Engineer: The target is a transporter from Bacillales, possibly just one domain of it: MNENLRVPTATPVPTAAPPEIAPLSIGGQQGARGIRRCLFTNTYIWLNNGQQFWYFPTFVTRQRISGFRWGRLGWVYHSINPNQVWSFQCM

The starting design is an 87-residue minibinder: SEAELIQKIIELQIKFIEENGSLVPIDLEEEDDEEDEEEFFDDDNGSTKDVTGVAEIDGKWYEVLLTQKQVKQLEKIQEEVNAEQSS

Folding the sequences together gives this model.
């Protein structure tokens, strides 16, 4: 079990820019419920404070979402408080 | 490079979870159906103080039990690696 633990080669690392077109938020506020289905997937995040951005989540707990936020300099390590998430959408 | 940094941070996450966490295997296809159950999200207010998360190890998904202290410890390790890569 532990002898085979390594970074999975099939797990995508975000090296390309995410889509420029933001998806439509449907159904209003839904919070961060279910966001772990989006692990290692380009995910568009809407925060309660009005911020929105592409994100690549790599670890999700009830208290913290960890991953990489798309910015002008590329993907940058960034943590999100799940309580601040208005909605999310991943493909 | 950025991709190498990202992969290093993910690798450290996996090692930390393996060394410190309790792992419960998740059948990914069936876990999707179970996740649709609202009980964990609507009613489960975190009755325990321990924090649960999700990890992928060797192509398989695991539910991970970590304490709040361990989650903060993992964050510090990842932030330190991110900072070291810059220097």
């Amino acid at each position: 079990m532990n002898e085979n633990l390594r970074v999975p080669t099939a797990t995508p690392v975000p090296t390309a820019a995410p889509p420029e077109i933001a998806p439509l938020s449907i159904g209003g506020q839904q919070g961060a419920r279910g966001i772990r289905r989006c692990l290692f997937t380009n995910t568009y995040i809407w925060l309660n404070n009005g911020q929105q951005f592409w994100y690549f989540p790599t670890f999700v707990t009830r208290q913290r979402i960890s991953g990489f936020r798309w910015g002008r300099l590329g993907w940058v390590y960034h943590s999100i408080n799940p309580n601040q998430v208005w909605s999310f959408q991943c493909m | 490079s950025e991709a190498e940094l990202i992969q290093k941070i993910i690798e450290l996450q996996i090692k930390f979870i393996e060394e410190n966490g309790s792992l419960v295997p998740i059948d990914l296809e069936e876990e999707d159906d179970e996740e649709d159950e609202e009980e964990f999200f609507d009613d489960d207010n975190g009755s325990t103080k321990d924090v649960t998360g999700v990890a992928e190890i060797d192509g398989k998904w695991y539910e991970v039990l970590l304490t709040q202290k361990q989650v903060k410890q993992l964050e510090k390790i990842q932030e330190e690696v991110n900072a070291e890569q810059s220097s």

How does it sit?

Analyst: All structures and effects here come from computation, with nothing measured by experiment. The binder's first helix lays I6, I9 and I10 across a patch that includes target V13, T58, F68 and Y77, while its Q13 hydrogen-bonds to the backbone of target T58. Binder I17, L66 and L74 gather around target F59, and the third helix runs past target Q63, R64 and Y77. Binder D32 and E35 form salt bridges with target R37 and R36.

Engineer: Evaluate I10Q with T52D: better binder, worse binder, or equivalent?

Analyst: Worse, by prediction, so the starting design remains the running best. I10 in the first helix rests against target T58, and T52 in the second strand skims target V60 to R62. The mutant cannot be placed reliably, so its contacts are unknown. Losing a hydrophobic side chain may matter, but so may adding the charge.

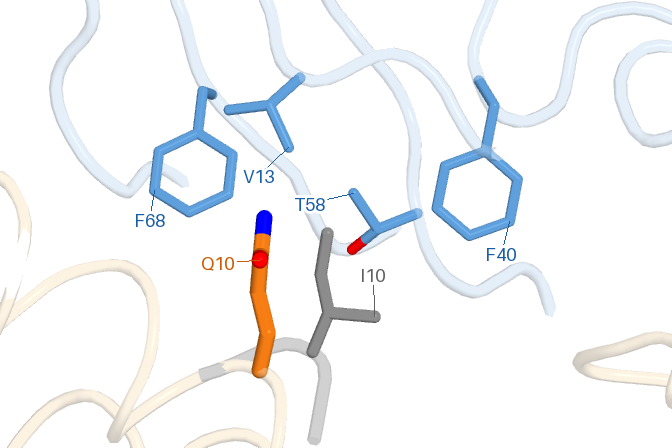
I10Q laid onto the earlier pose near target V13, F40, T58 and F68, with the old side chain gray, the new one orange and target residues blue. Each close-up shows one of several predicted models, with close polar atoms joined by dashes; a bond that most other predictions lack is treated as absent in the text.

Engineer: Can the mutant with Q13H, F41A and Q78L out-bind the running best?

Analyst: No, it is predicted to fall short. Q13 and Q78 hydrogen-bond to target T58 and Y77, respectively, while loop residue F41 grazes target R62. The mutant has no dependable pose, and the loss cannot be assigned to one substitution.

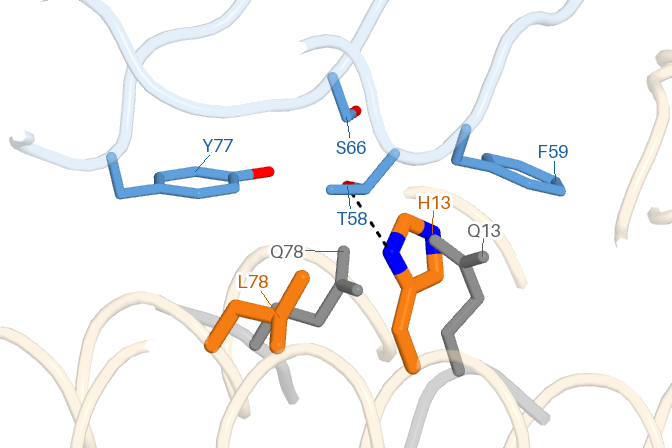
Q13H and Q78L with target T58, F59, S66 and Y77.

Engineer: Is this binder improved by E35Q and Q68P?

Analyst: It appears not; predicted binding hardly changes. Loop residue 35 gives up its salt bridge to target R36, and residue 68 in the third helix leaves target Q63. Binder V54 also loses target L39. These contacts seem dispensable here.

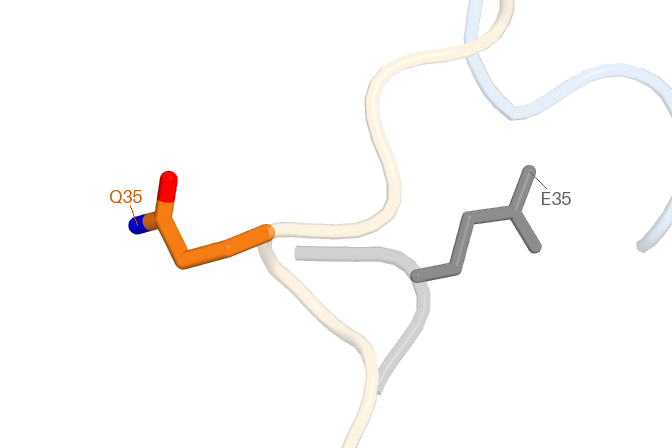
E35Q, with the old binder laid onto the new pose and no target residue close enough to draw.

Engineer: Evaluate E31L with Q78L: better, worse, or equivalent?

Analyst: Far better in the prediction, and it becomes the running best. In the second helix, E31 only brushes target R36, whereas leucine settles against it, plausibly using arginine's hydrocarbon stem. L78 gives up the hydrogen bond to target Y77 but stays against that residue, a reasonable partner for a nonpolar side chain. Binder I6 also reaches target W75, and Q13 shifts its hydrogen bond from the backbone of target T58 to the side chain. Neither substitution earns the credit alone.

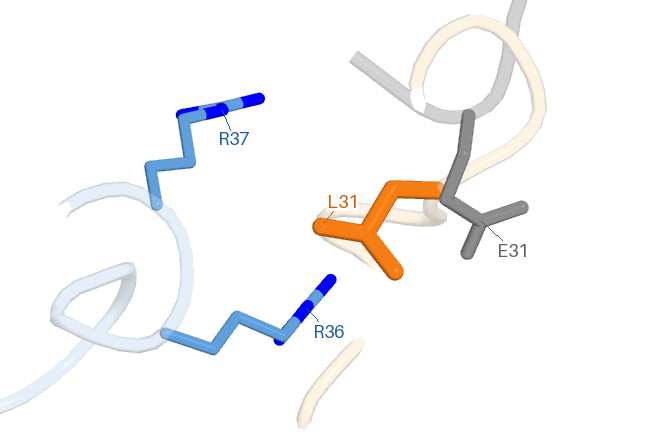
E31L beside target R36 and R37.

Engineer: Can a mutant carrying Q13E and E79S out-bind the running best?

Analyst: No, it falls far short in the model, with no reliable placement. Q13 bonds to target T58 and touches F59, while E79 in the third helix leans on target Y77. Glutamate lacks glutamine's hydrogen-bond donor and brings charge beside an aromatic ring, which may hurt, though E79S could contribute.

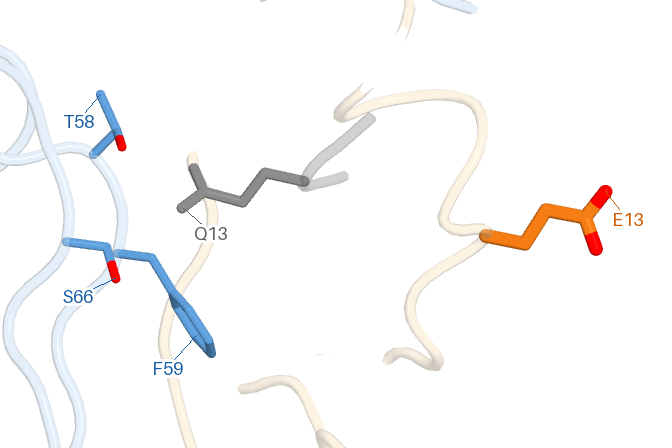
Q13E laid onto the earlier pose near target T58, F59 and S66.

Engineer: Is the binder improved by E35Q, E56G and I57L?

Analyst: It appears not; expected binding is about the same. Residue 35 switches its backbone hydrogen bond from target R33 to R62. In the second strand, glycine at 56 keeps only faint contact with target F40, and L57 just reaches target V7. New contacts elsewhere, including binder I10 with target P12, may offset the loss.

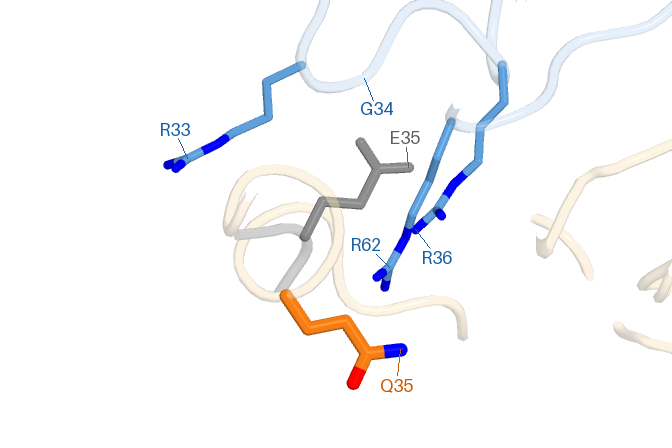
E35Q with target R33, G34, R36 and R62.

Engineer: Evaluate Q13A with D36E: better, worse, or equivalent?

Analyst: Far worse, as computed, and the pose is uncertain. Loop residue D36 has no lasting target contact to lose, whereas alanine at 13 cannot make the side-chain bond to target T58. Every mutant replacing Q13 so far fares badly, which suggests the glutamine matters, although each carries other substitutions.

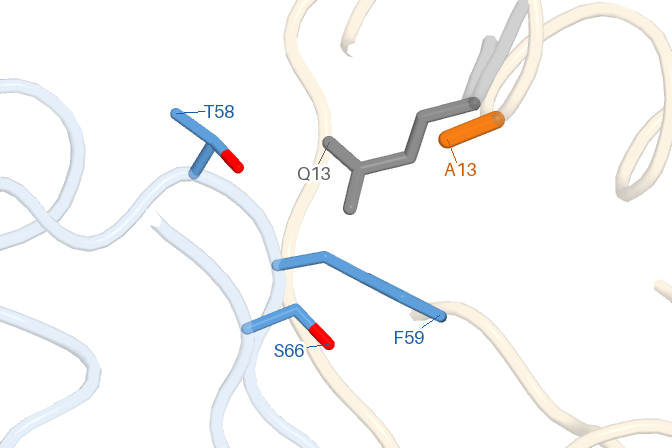
Q13A laid onto the earlier pose near target T58, F59 and S66.

Engineer: Can the E56L, D58L, N82Q mutant out-bind the running best?

Analyst: Yes, it is predicted to, and all three carry forward. L56 keeps the contact with target F40, now with a nonpolar side chain suited to the ring. Loop residue 58, previously unengaged, meets target T9. In the third helix, the longer Q82 retains the hydrogen bond to the backbone of target Y77 and also reaches V76. Any of these could contribute.

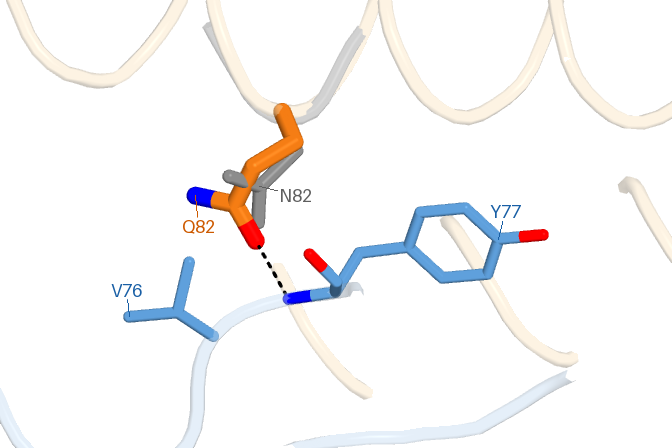
N82Q beside target V76 and Y77.

Engineer: Is the binder improved by D32N, L66Y and L78A?

Analyst: It appears not; modelled binding worsens sharply. N32 trades a salt bridge with target R37 for a hydrogen bond. In the third strand, tyrosine at 66 only grazes target F59, where leucine sits snugly. A78 still touches target Y77 but offers less surface, and binder Q13 loses target T58. Disrupted packing around that target strand is a plausible cause.

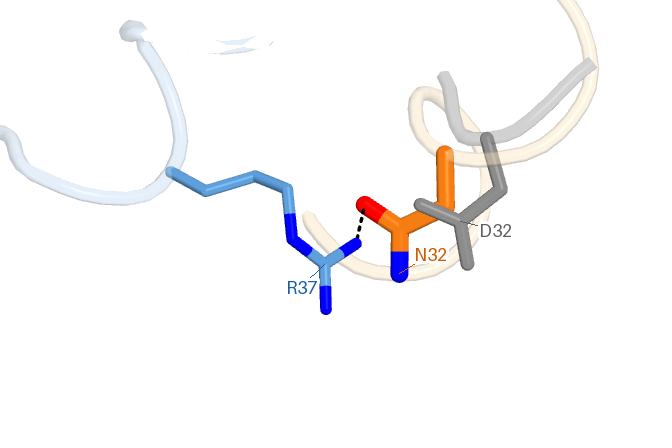
D32N beside target R37.

Engineer: Evaluate E2S with E34P: better, worse, or equivalent?

Analyst: Better by prediction, making this the running best. The contacts don't explain it: S2 in the first helix loses a hydrogen bond to the backbone of target W75, and P34 merely skims target R33, where glutamate skims both R33 and R36. Proline might stiffen its loop helpfully, but that is conjecture.

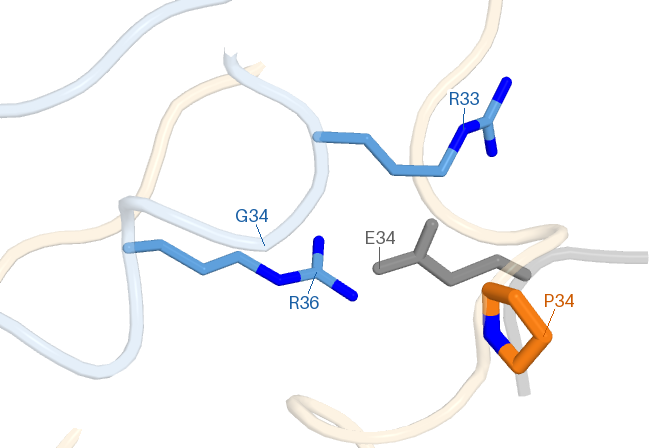
E34P near target R33, G34 and R36.

Engineer: Can a mutant with D32A, D36E and V54S out-bind the running best?

Analyst: No, the prediction is a tie. Residue 32 by now has only slight contact with target R37, as does alanine, and E36 just reaches target R33. In the second strand, S54 keeps the backbone pairing with target V60 and adds a hydrogen bond to target R36, without net benefit. That D36E is tolerated here strengthens the suspicion against Q13A.

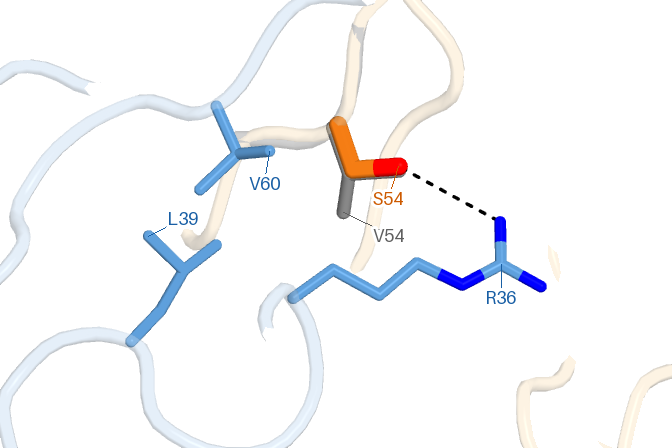
V54S with target R36, L39 and V60.

Engineer: Is the binder improved by L31E, D36Q and A55F?

Analyst: It appears not; predicted binding drops steeply. Restoring glutamate at 31 loses both the packing and a backbone hydrogen bond with target R36, while residue 36 stays unengaged. In the second strand, A55 touches target F59, and phenylalanine spreads to F40 and T58 as well. Binder Q13 loses its packing against target T58 and F59, so the ring may be crowding it, though L31E is also suspect.

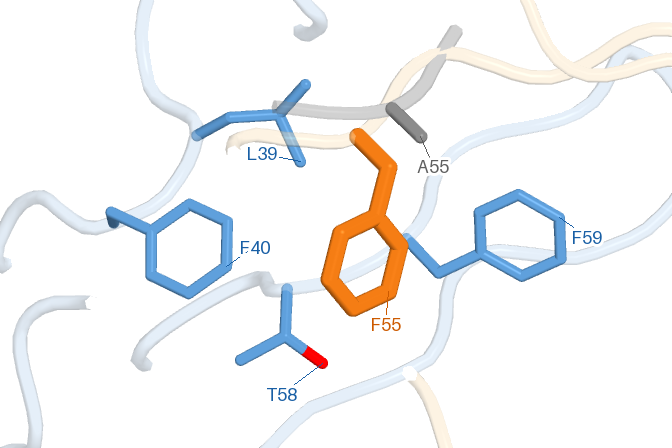
A55F among target L39, F40, T58 and F59.

Engineer: Evaluate Q7K with F41G: better, worse, or equivalent?

Analyst: Equivalent, as modelled, so the running best stands. K7 in the first helix touches target V13 just as glutamine does. G41 loses the ring's contact with target R62 but keeps the backbone hydrogen bond to it. Binder E75 exchanges its salt bridge with target R64 for hydrogen bonds to S66 and Y77, which may compensate.

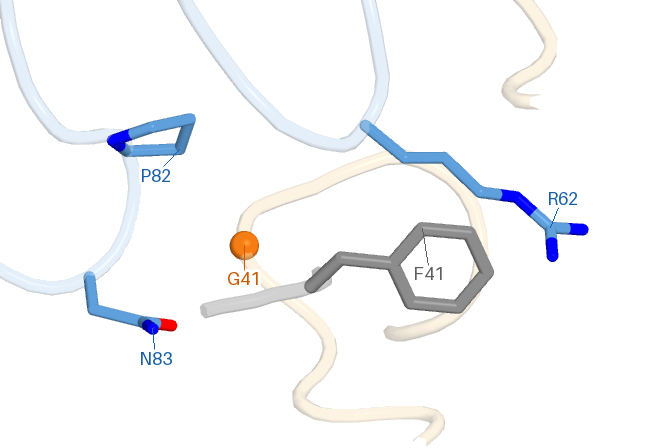
F41G near target R62, P82 and N83, with the old binder laid onto the new pose.

Engineer: Can the D42E, A55R mutant out-bind the running best?

Analyst: No, it is expected to fall far short. Loop residue 42 loses only a marginal contact with target N83. R55 meets target F40 instead of F59, the pose shifts, and binder F40 and V51 lose target R62. Both bulky replacements for A55 accompany large losses, suggesting that space there is tight.

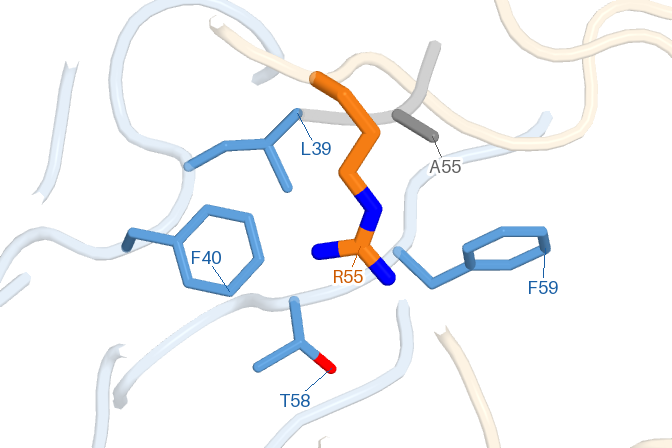
A55R among target L39, F40, T58 and F59.

Engineer: Is the binder improved by D33E and L78E?

Analyst: It appears not; computed binding is much worse, despite new polar contacts. Loop residue 33 swaps its backbone bond to target R36 for a salt bridge with target R33 and a bond to the backbone of G34. E78 adds a hydrogen bond to target Y77, while binder I10 loses target V13. Stripping water from a charge beside that tyrosine may cost more than the bond repays, though D33E could share the blame.

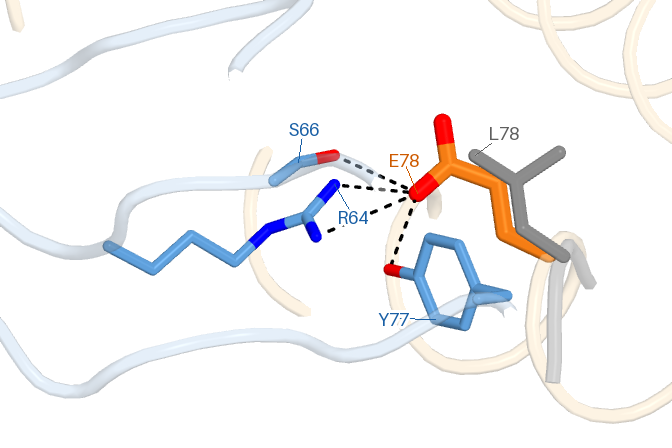
L78E with target R64, S66 and Y77.

Engineer: Evaluate I9T with V51L: better, worse, or equivalent?

Analyst: Far worse in the prediction. I9 spans target F68 and Y77, whereas the smaller, more polar threonine reaches only F68. In the second strand, L51 keeps target Q63 but loses R62, and neighbouring binder T52 loses its backbone pairing with that arginine. Either thinner aromatic coverage or a disturbed strand could account for it.

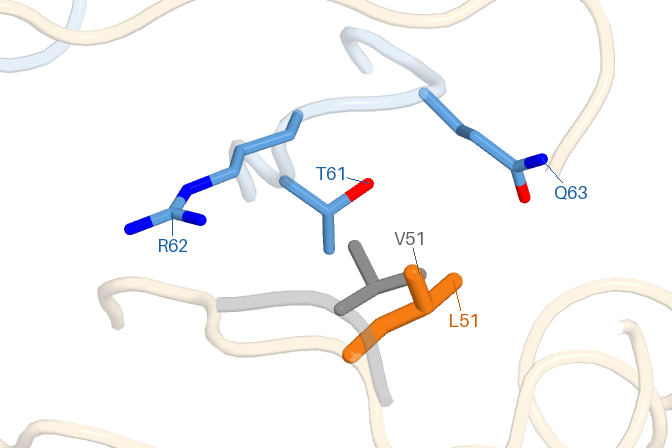
V51L near target T61, R62 and Q63.

Engineer: Can a mutant with V64L and V71K out-bind the running best?

Analyst: No, it is predicted to fall well short, and no trustworthy pose emerges. V64 in the third strand touches target F59, and V71 in the third helix sits against target Q63 and R64. Leucine may crowd the first site, or lysine may be repelled by the arginine at the second.

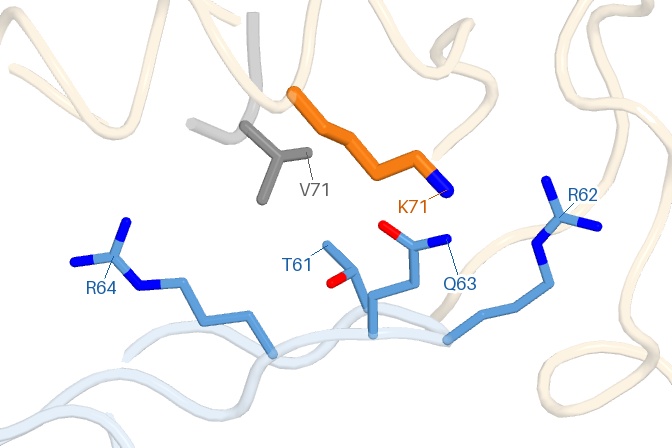
V71K near target T61, R62, Q63 and R64.

Engineer: Is the binder improved by F40I, F41T and K72R?

Analyst: It appears not; predicted binding stays about level. In the loop, I40 keeps target R62 but loses A32 and P82, and T41 loses R62 altogether, backbone bond included. Residue 72 in the third helix remains only lightly in touch with target Q63. This loop seems forgiving.

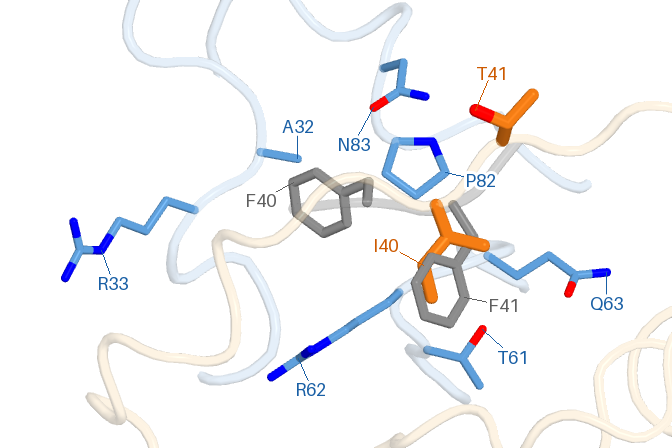
F40I and F41T near target A32, R33, R62, Q63 and P82.

Engineer: Which design is best overall?

Analyst: The one carrying E2S, E31L, E34P, E56L, D58L, Q78L and N82Q. It has a confidently modelled interface and is predicted to bind far better than the start.

Its sequence is: SSAELIQKIIELQIKFIEENGSLVPIDLEELDDPEDEEEFFDDDNGSTKDVTGVALILGKWYEVLLTQKQVKQLEKILEEVQAEQSS

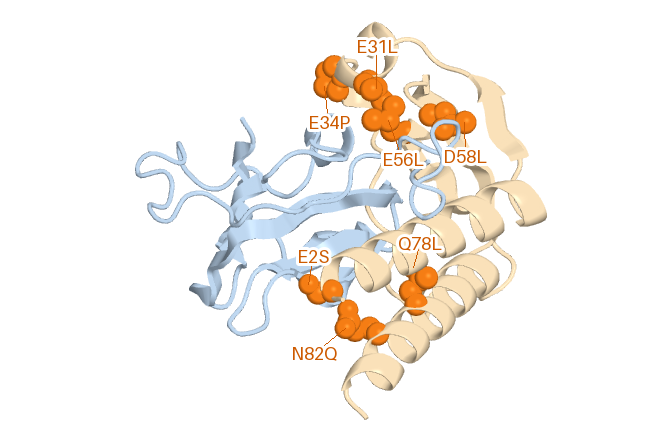
The whole final complex, with the target pale blue, the binder pale orange and side chains that differ from the start as orange spheres.

Engineer: What does this target want from a binder?

Analyst: Since substitutions come in groups, the lessons for single positions are inferences. The predictions favor hydrophobic coverage of the target's aromatics: binder I6, I9 and I10 over F68, L78 against Y77, L56 against F40, and I17, V64, L66 and L74 around F59. They also favor leucine at binder 31 along target R36, and compact side chains at binder 51, 55 and 71.

The favored polar contacts are specific: binder Q13 to target T58, Q82 to the backbone of target Y77, and backbone pairing of binder 52 and 54 with target R62 and V60. Binder 7, 35, 41 and 72 appear tolerant. The predictions argue against replacing Q13, adding bulk at 55 or 66, putting charge at 71 or 78, or giving up close nonpolar packing for an extra hydrogen bond or salt bridge.